Engineer: The target is adenosylcobinamide kinase from Bacillaceae, possibly one domain of it: MHFILGGAFNGKHEWVKKEYDHLTWYSAYKKDSLPEKLPGDKVIAIEGIERWIREYILENEQIDAVCERFQKRIDTWMEWEQETNGTVVVIGTEVGKGIVPMNEQDRSFRDACGYIYQYLTEKAAIVDQIWYGIPQRLKEELT

The starting binder is a nanobody, numbered sequentially along its chain: EVQLVESGGGVVQPGGSLRLSCVASRIDYRLILTAWYRQTPGNQRDWLATIISSGKAWYADSVKGRFTVSRDNAKNTVYLQMNSLRPEDTALYYCRDGISGYWGQGTLVTVSS

Modelled complex:
Amino acid sequence: MHFILGGAFNGKHEWVKKEYDHLTWYSAYKKDSLPEKLPGDKVIAIEGIERWIREYILENEQIDAVCERFQKRIDTWMEWEQETNGTVVVIGTEVGKGIVPMNEQDRSFRDACGYIYQYLTEKAAIVDQIWYGIPQRLKEELT
Amino acid sequence: EVQLVESGGGVVQPGGSLRLSCVASRIDYRLILTAWYRQTPGNQRDWLATIISSGKAWYADSVKGRFTVSRDNAKNTVYLQMNSLRPEDTALYYCRDGISGYWGQGTLVTVSS
Repeated sequence: MHFILGGAFNGKHEWVKKEYDHLTWYSAYKKDSLPEKLPGDKVIAIEGIERWIREYILENEQIDAVCERFQKRIDTWMEWEQETNGTVVVIGTEVGKGIVPMNEQDRSFRDACGYIYQYLTEKAAIVDQIWYGIPQRLKEELT
Repeated sequence: EVQLVESGGGVVQPGGSLRLSCVASRIDYRLILTAWYRQTPGNQRDWLATIISSGKAWYADSVKGRFTVSRDNAKNTVYLQMNSLRPEDTALYYCRDGISGYWGQGTLVTVSS
């Protein structure tokens, strides 16, 4: 698994597109559902994970339940990788840049992203953070 | 607005040790995913280590066994313990928040005899 972070408009999509051949894309920005069963393609890109997190928070789900949902889904994607020898690329946007006081849902959204992003960092073999098209490594683990 | 602040840089002899600290400028900003980098003039920033809130950490091969990243959750502080320092470790050291993408201003480490 490869986890990609970066700010909005920092070139995450284009960088991933150049890094991998023959990608199948799922995008929350295109109103795709959070994927559960992945196709038999070699590389799957899952873009806009922060948008799906926001959607569940706005549906009044408790933050612990949202985090558990995403952790189980991420585990399912990792199982798919082992079964198919494919690669999942997860792409998320940087959050929490402003000074807050925000409403309770915005705080829950920021906190959920923090917990889910650290889970992705723990599970992914490689983590990169894209800054204006330039990758910055955050983790590399060659098992 | 949140900023990261590094401290603990200085001058040390080869074989020596330093401990760097990274804090957020606001007490209400929890460090969850933090990474250390270093930079020499004219070069890109090199990744050194990453730590998450549980204390689990990962290292670049160039520093494994010499550098240890750790955290104190009560103080909301991330540390980089640097041992067996070499002249090639001379650099500006940065911490970065992986959630917001903010960088610190850096702290200078000089290793010279």

What is the site like?

Analyst: It spans the target's helical stretch from Arg110 to Glu122, a loop from Glu94 to Val100, and strands carrying Gln129 and Leu138. Every structure and outcome here is computed, with no experiment to confirm it.

Engineer: Does I32Y with I52A weaken or strengthen the grip?

Analyst: It strengthens the predicted grip and becomes the running best. In CDR1, Ile32 lay against the target's Gly114 and Gln118; Tyr32 covers Gly114, Asp111 and Tyr115 and hydrogen-bonds to Asp111. In CDR2, Ala52 gives up most of isoleucine's packing, while nearby Ser54 gains a hydrogen bond to the target's Glu122. Tyrosine's ring and hydroxyl plausibly help, but neither substitution is isolated.

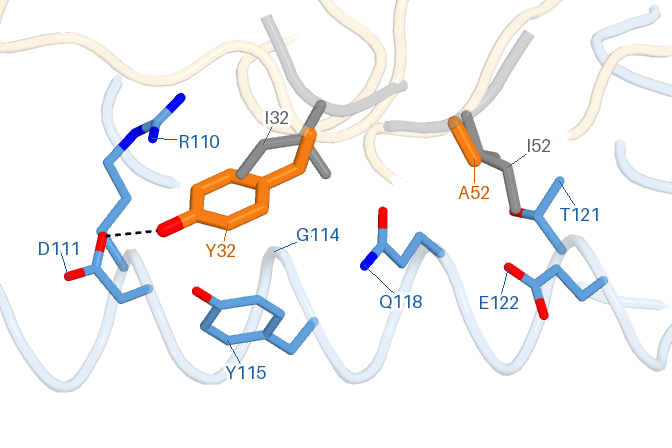
I32Y and I52A near the target's Asp111, Tyr115 and Gln118, with old side chains gray, new ones orange and target residues blue. These views use one predicted model apiece and draw its polar contacts as dashes; only those that persist from model to model count as bonds in the text.

Engineer: Should Y32N with L33N and K56N be avoided?

Analyst: Yes, predicted binding drops sharply. No reliable pose emerges, so the cause is uncertain. Small polar asparagines probably cannot replace Tyr32's ring or Leu33's packing on the target's Thr121. Lys56, in CDR2, was only grazing the target's Glu122.

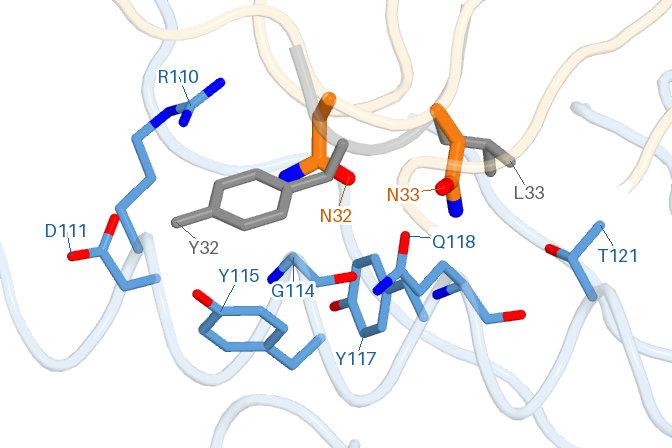
Y32N and L33N, overlaid on the earlier pose, near the target's Asp111, Tyr115 and Thr121.

Engineer: Up, down or flat: binding after Y29R and S54T?

Analyst: Up, by prediction, and both carry forward. In CDR1, Tyr29 hydrogen-bonded to the target's Arg110. Arg29 still packs there, despite the like charge, and bonds to the target's backbone at Gly96 and Gly98. Thr54 loses serine's bond to Glu122. The new backbone bonds may outweigh those costs.

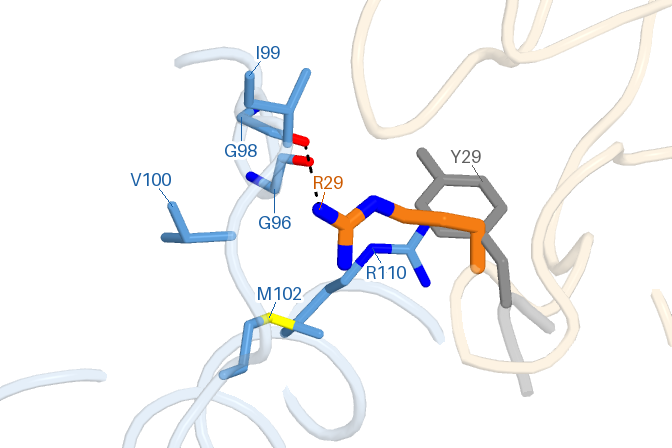
Y29R near the target's Gly96, Gly98 and Arg110.

Engineer: Do L33D and A35V weaken or strengthen binding?

Analyst: They greatly weaken modelled binding, leaving no dependable pose. Leu33 rested on the target's Thr121 and Leu138, with Ala35 just brushing Leu138. Burying aspartate's charge there is probably costly, though valine's extra bulk could also matter.

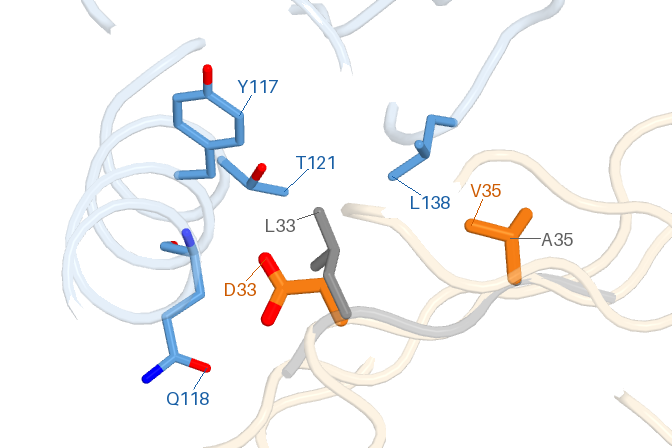
L33D and A35V, overlaid on the earlier pose, near the target's Thr121 and Leu138.

Engineer: Should I99V with S100G, both in CDR3, be avoided?

Analyst: Yes, computed binding drops. Val99 keeps isoleucine's backbone bond to the target's Val95 and its packing on Gly114 and Tyr117. Gly100, like serine, makes little contact. Elsewhere, the binder's Asp97 loses its salt bridge to the target's Arg110. Glycine may loosen the loop, but the local contacts explain little.

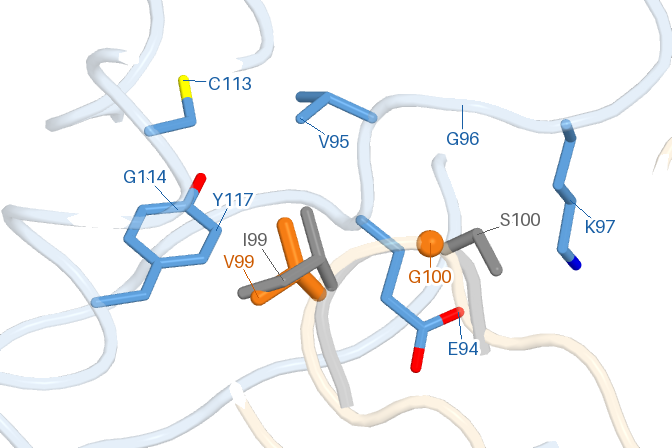
I99V and S100G near the target's Val95, Gly114 and Tyr117.

Engineer: Up, down or flat after R30N and G101L?

Analyst: Far down in the prediction. In CDR1, Arg30 hydrogen-bonded to the target's Tyr115 and, through its backbone, to Arg110; the shorter Asn30 holds neither. In CDR3, Leu101 reaches the target's Trp131 where glycine made scant contact, but the binder's Arg96 loses its bonds to Glu94 and Gln136. Either substitution could be responsible.

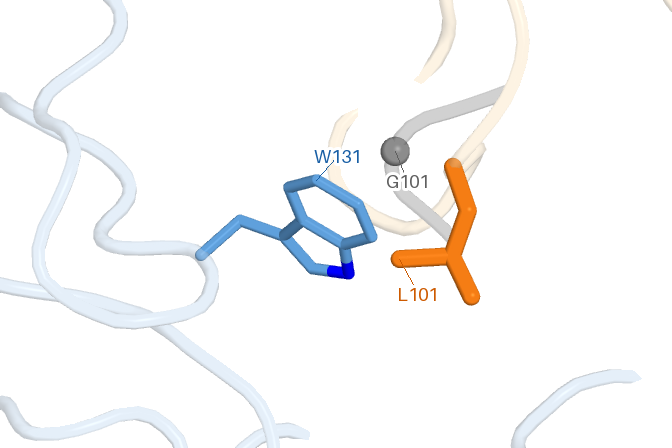
G101L beside the target's Trp131, with the old binder overlaid on the new pose.

Engineer: Does R29Y with S100G weaken or strengthen the grip?

Analyst: It weakens the modelled grip. Tyr29 keeps packing on the target's Arg110 but lacks arginine's bonds to the Gly96 and Gly98 backbone. Gly100 again contributes little contact. S100G has now appeared in two setbacks, so the decline need not come from tyrosine.

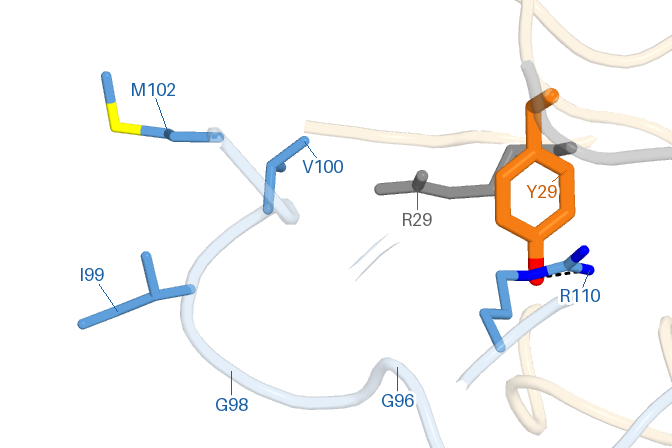
R29Y near the target's Gly96, Gly98 and Arg110.

Engineer: Should T54D with G101E be avoided?

Analyst: Yes, expected binding falls steeply. Asp54 loses threonine's faint contact with the target's Gln118. Glu101 gains hydrogen bonds to the target's Gly7 backbone and Asn10, but brings negative charge near Glu94, while the binder's Asp97 loses its salt bridge. Repulsion or a reshaped CDR3 may outweigh the new bonds.

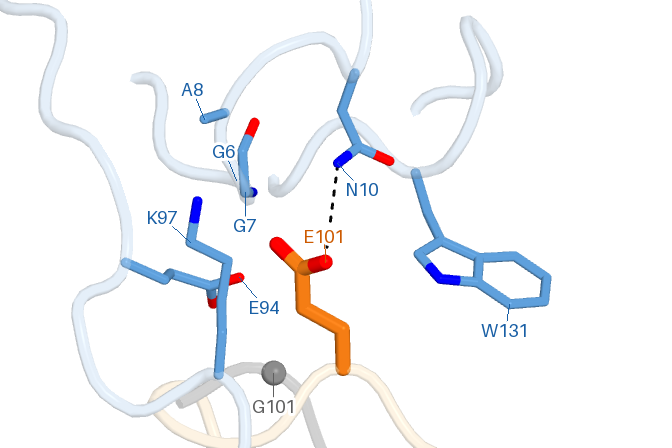
G101E near the target's Gly7, Asn10 and Glu94.

Engineer: Up, down or flat after D97E and Y102K in CDR3?

Analyst: Down, as modelled. Glu97 keeps aspartate's charge but not its salt bridge to the target's Arg110, suggesting that length matters. Lys102 still lies against the target's Lys97 but lacks tyrosine's hydrogen bond to the target's Gly98 backbone.

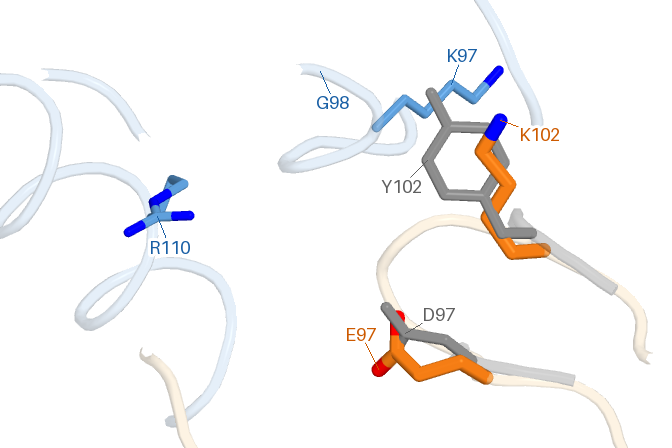
D97E and Y102K near the target's Lys97, Gly98 and Arg110.

Engineer: Do D97T and Y102H weaken or strengthen binding?

Analyst: They weaken predicted binding severely, and the pose becomes uncertain. Neutral threonine cannot form Asp97's salt bridge to the target's Arg110, and histidine has less reach than Tyr102 toward the target's Gly98. Their separate effects are unknown.

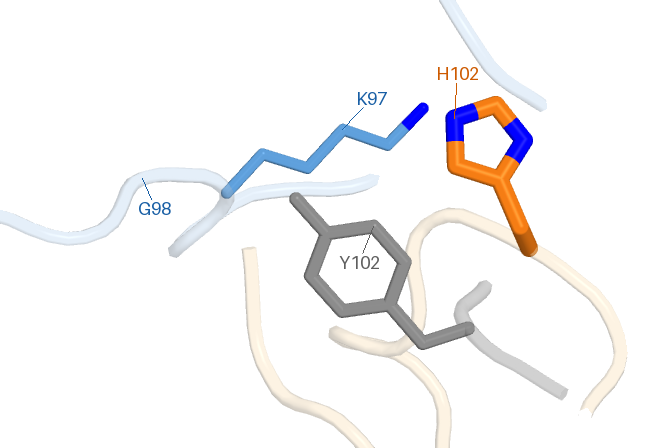
Y102H, overlaid on the earlier pose, near the target's Lys97 and Gly98.

Engineer: Should R30Q with A35Y be avoided?

Analyst: Yes, computed binding drops heavily. Gln30, like asparagine earlier, loses Arg30's hold on the target's Arg110 and Tyr115. Tyr35 packs on the target's Leu138, which alanine only brushed, but the framework's Tyr37 and Trp47 lose their contacts with Arg137. The larger ring may displace that strand contact.

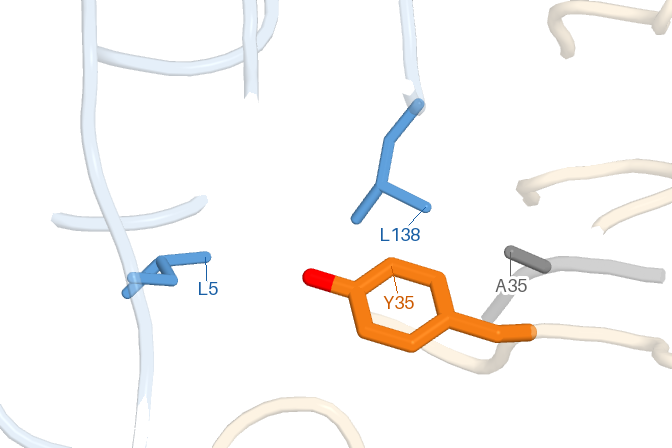
A35Y near the target's Leu5 and Leu138.

Engineer: Up, down or flat after L33M and G101I?

Analyst: Far down by prediction, with no trustworthy pose. Methionine stays hydrophobic but may fit the target's Thr121 and Leu138 less well than leucine. Isoleucine is the third replacement for the binder's Gly101 to accompany a large fall, suggesting that CDR3 needs glycine's small size or flexibility there.

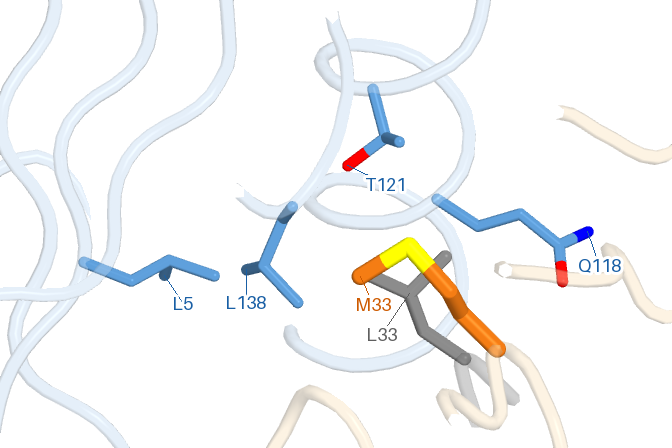
L33M near the target's Thr121 and Leu138.

Engineer: Does Y32R with I99K weaken or strengthen the grip?

Analyst: It weakens the expected grip greatly, and no convincing pose remains. The binder's Tyr32 and Ile99 both covered the target's Gly114, with Tyr115 and Tyr117 as their respective neighbours. Two flexible, charged side chains probably suit that uncharged patch poorly, even with Asp111 nearby.

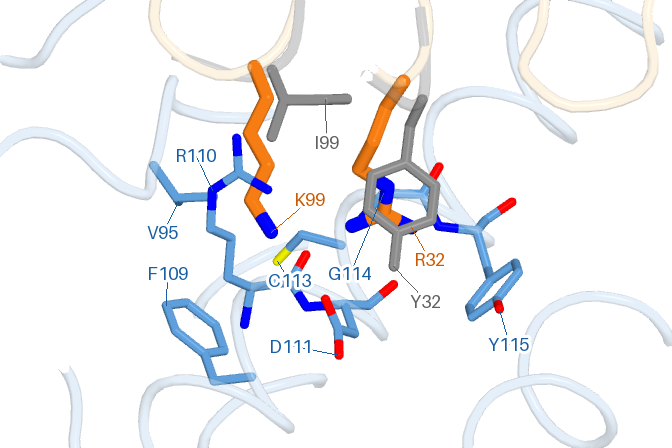
Y32R and I99K, overlaid on the earlier pose, near the target's Asp111, Gly114 and Tyr115.

Engineer: Should A35E with Y59I be avoided?

Analyst: Yes, modelled binding drops sharply. Glu35 forms a salt bridge with the target's Lys97, but in a different pose. In CDR2, Ile59 loses tyrosine's light touch on the target's Glu140. The original pose may not tolerate a charge where Ala35 sat beside the target's Leu138.

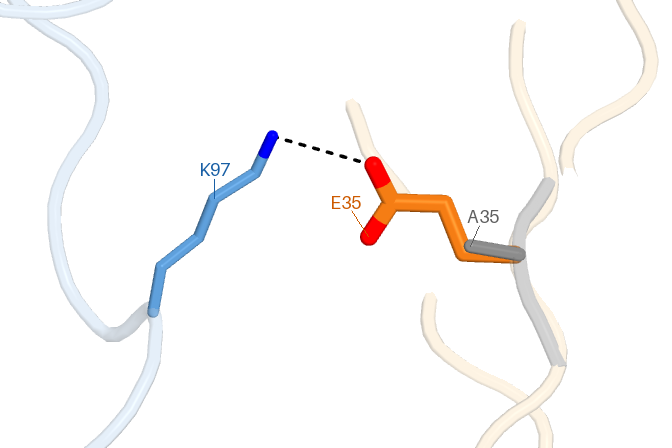
A35E beside the target's Lys97, with the old binder overlaid on the new pose.

Engineer: Up, down or flat after R29Y, S53Y and Y102R?

Analyst: Up in the prediction, making this the running best. Tyr29 trades arginine's backbone bonds and like-charge contact for packing on the target's Gly98 and Val100 and a hydrogen bond to Arg110. In CDR2, Tyr53 keeps only the backbone bond of serine's two bonds to the target's Gln118. Arg102 still packs on the target's Lys97 but drops tyrosine's bond to Gly98, which now pairs with the backbone of the binder's Val2. The binder's Asp97 loses its salt bridge, so that is evidently dispensable here. R29Y accompanied a decline earlier, so its partners appear to matter.

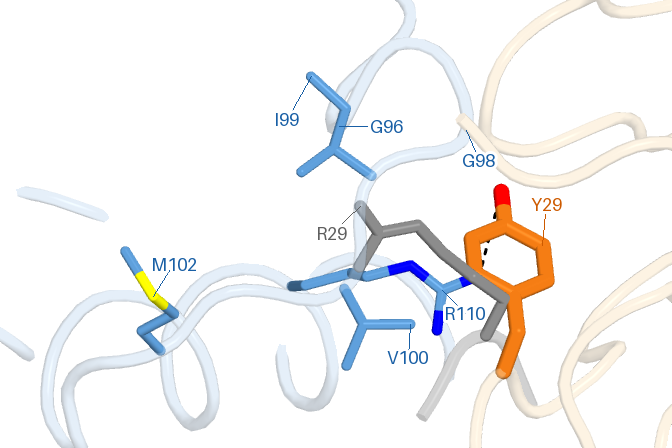
R29Y near the target's Gly98, Val100 and Arg110.

Engineer: Do A52P and I99A weaken or strengthen binding?

Analyst: They weaken computed binding drastically, leaving the pose unresolved. Alanine at 99 removes most of the side chain that packed on the target's Gly114 and Tyr117. Proline could distort CDR2 where Ala52 met the target's Gln118. Either may be enough.

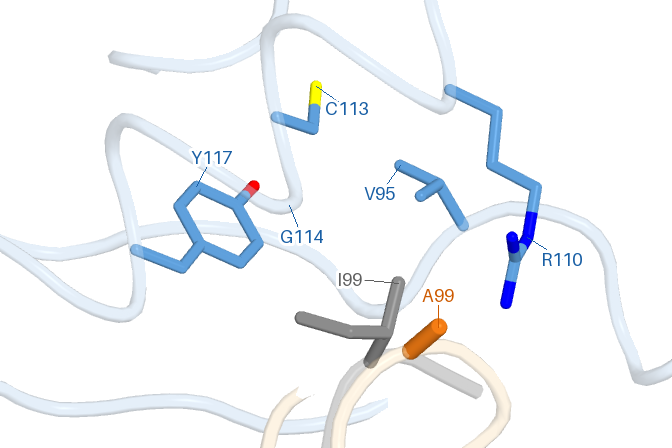
I99A, overlaid on the earlier pose, near the target's Val95, Gly114 and Tyr117.

Engineer: Which design is best overall?

Analyst: The one carrying I32Y, I52A, S53Y, S54T and Y102R, with Tyr29 restored. It has a confidently modelled interface and is predicted to bind far better than the start: EVQLVESGGGVVQPGGSLRLSCVASRIDYRLYLTAWYRQTPGNQRDWLATIAYTGKAWYADSVKGRFTVSRDNAKNTVYLQMNSLRPEDTALYYCRDGISGRWGQGTLVTVSS

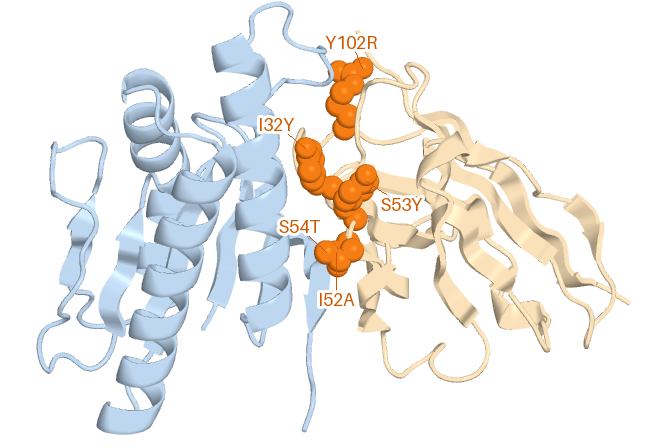
The final complex, with the target pale blue, the binder pale orange and side chains that differ from the start as orange spheres.

Engineer: What does this target want from a binder?

Analyst: The predictions favor covering the target's helix with the binder's aromatic Tyr32 and hydrophobic Leu33 and Ile99, with the long Arg30 reaching Tyr115. Binder position 29 can engage the target's Arg110 with tyrosine or arginine, depending on context. The binder's Trp47, Tyr37 and Thr50 hold the strand around Leu138, Trp58 packs on Thr121, and Arg96 and Lys56 pair with the target's Glu94 and Glu122, though only Lys56 of these six was varied.

They also favor keeping the binder's Ala35 and Gly101 small and retaining Asp97 and Ser100. They argue against charging or shrinking the hydrophobic anchors, shortening Arg30, and adding contacts that disturb the pose. Since substitutions always came in groups, each preference remains an inference.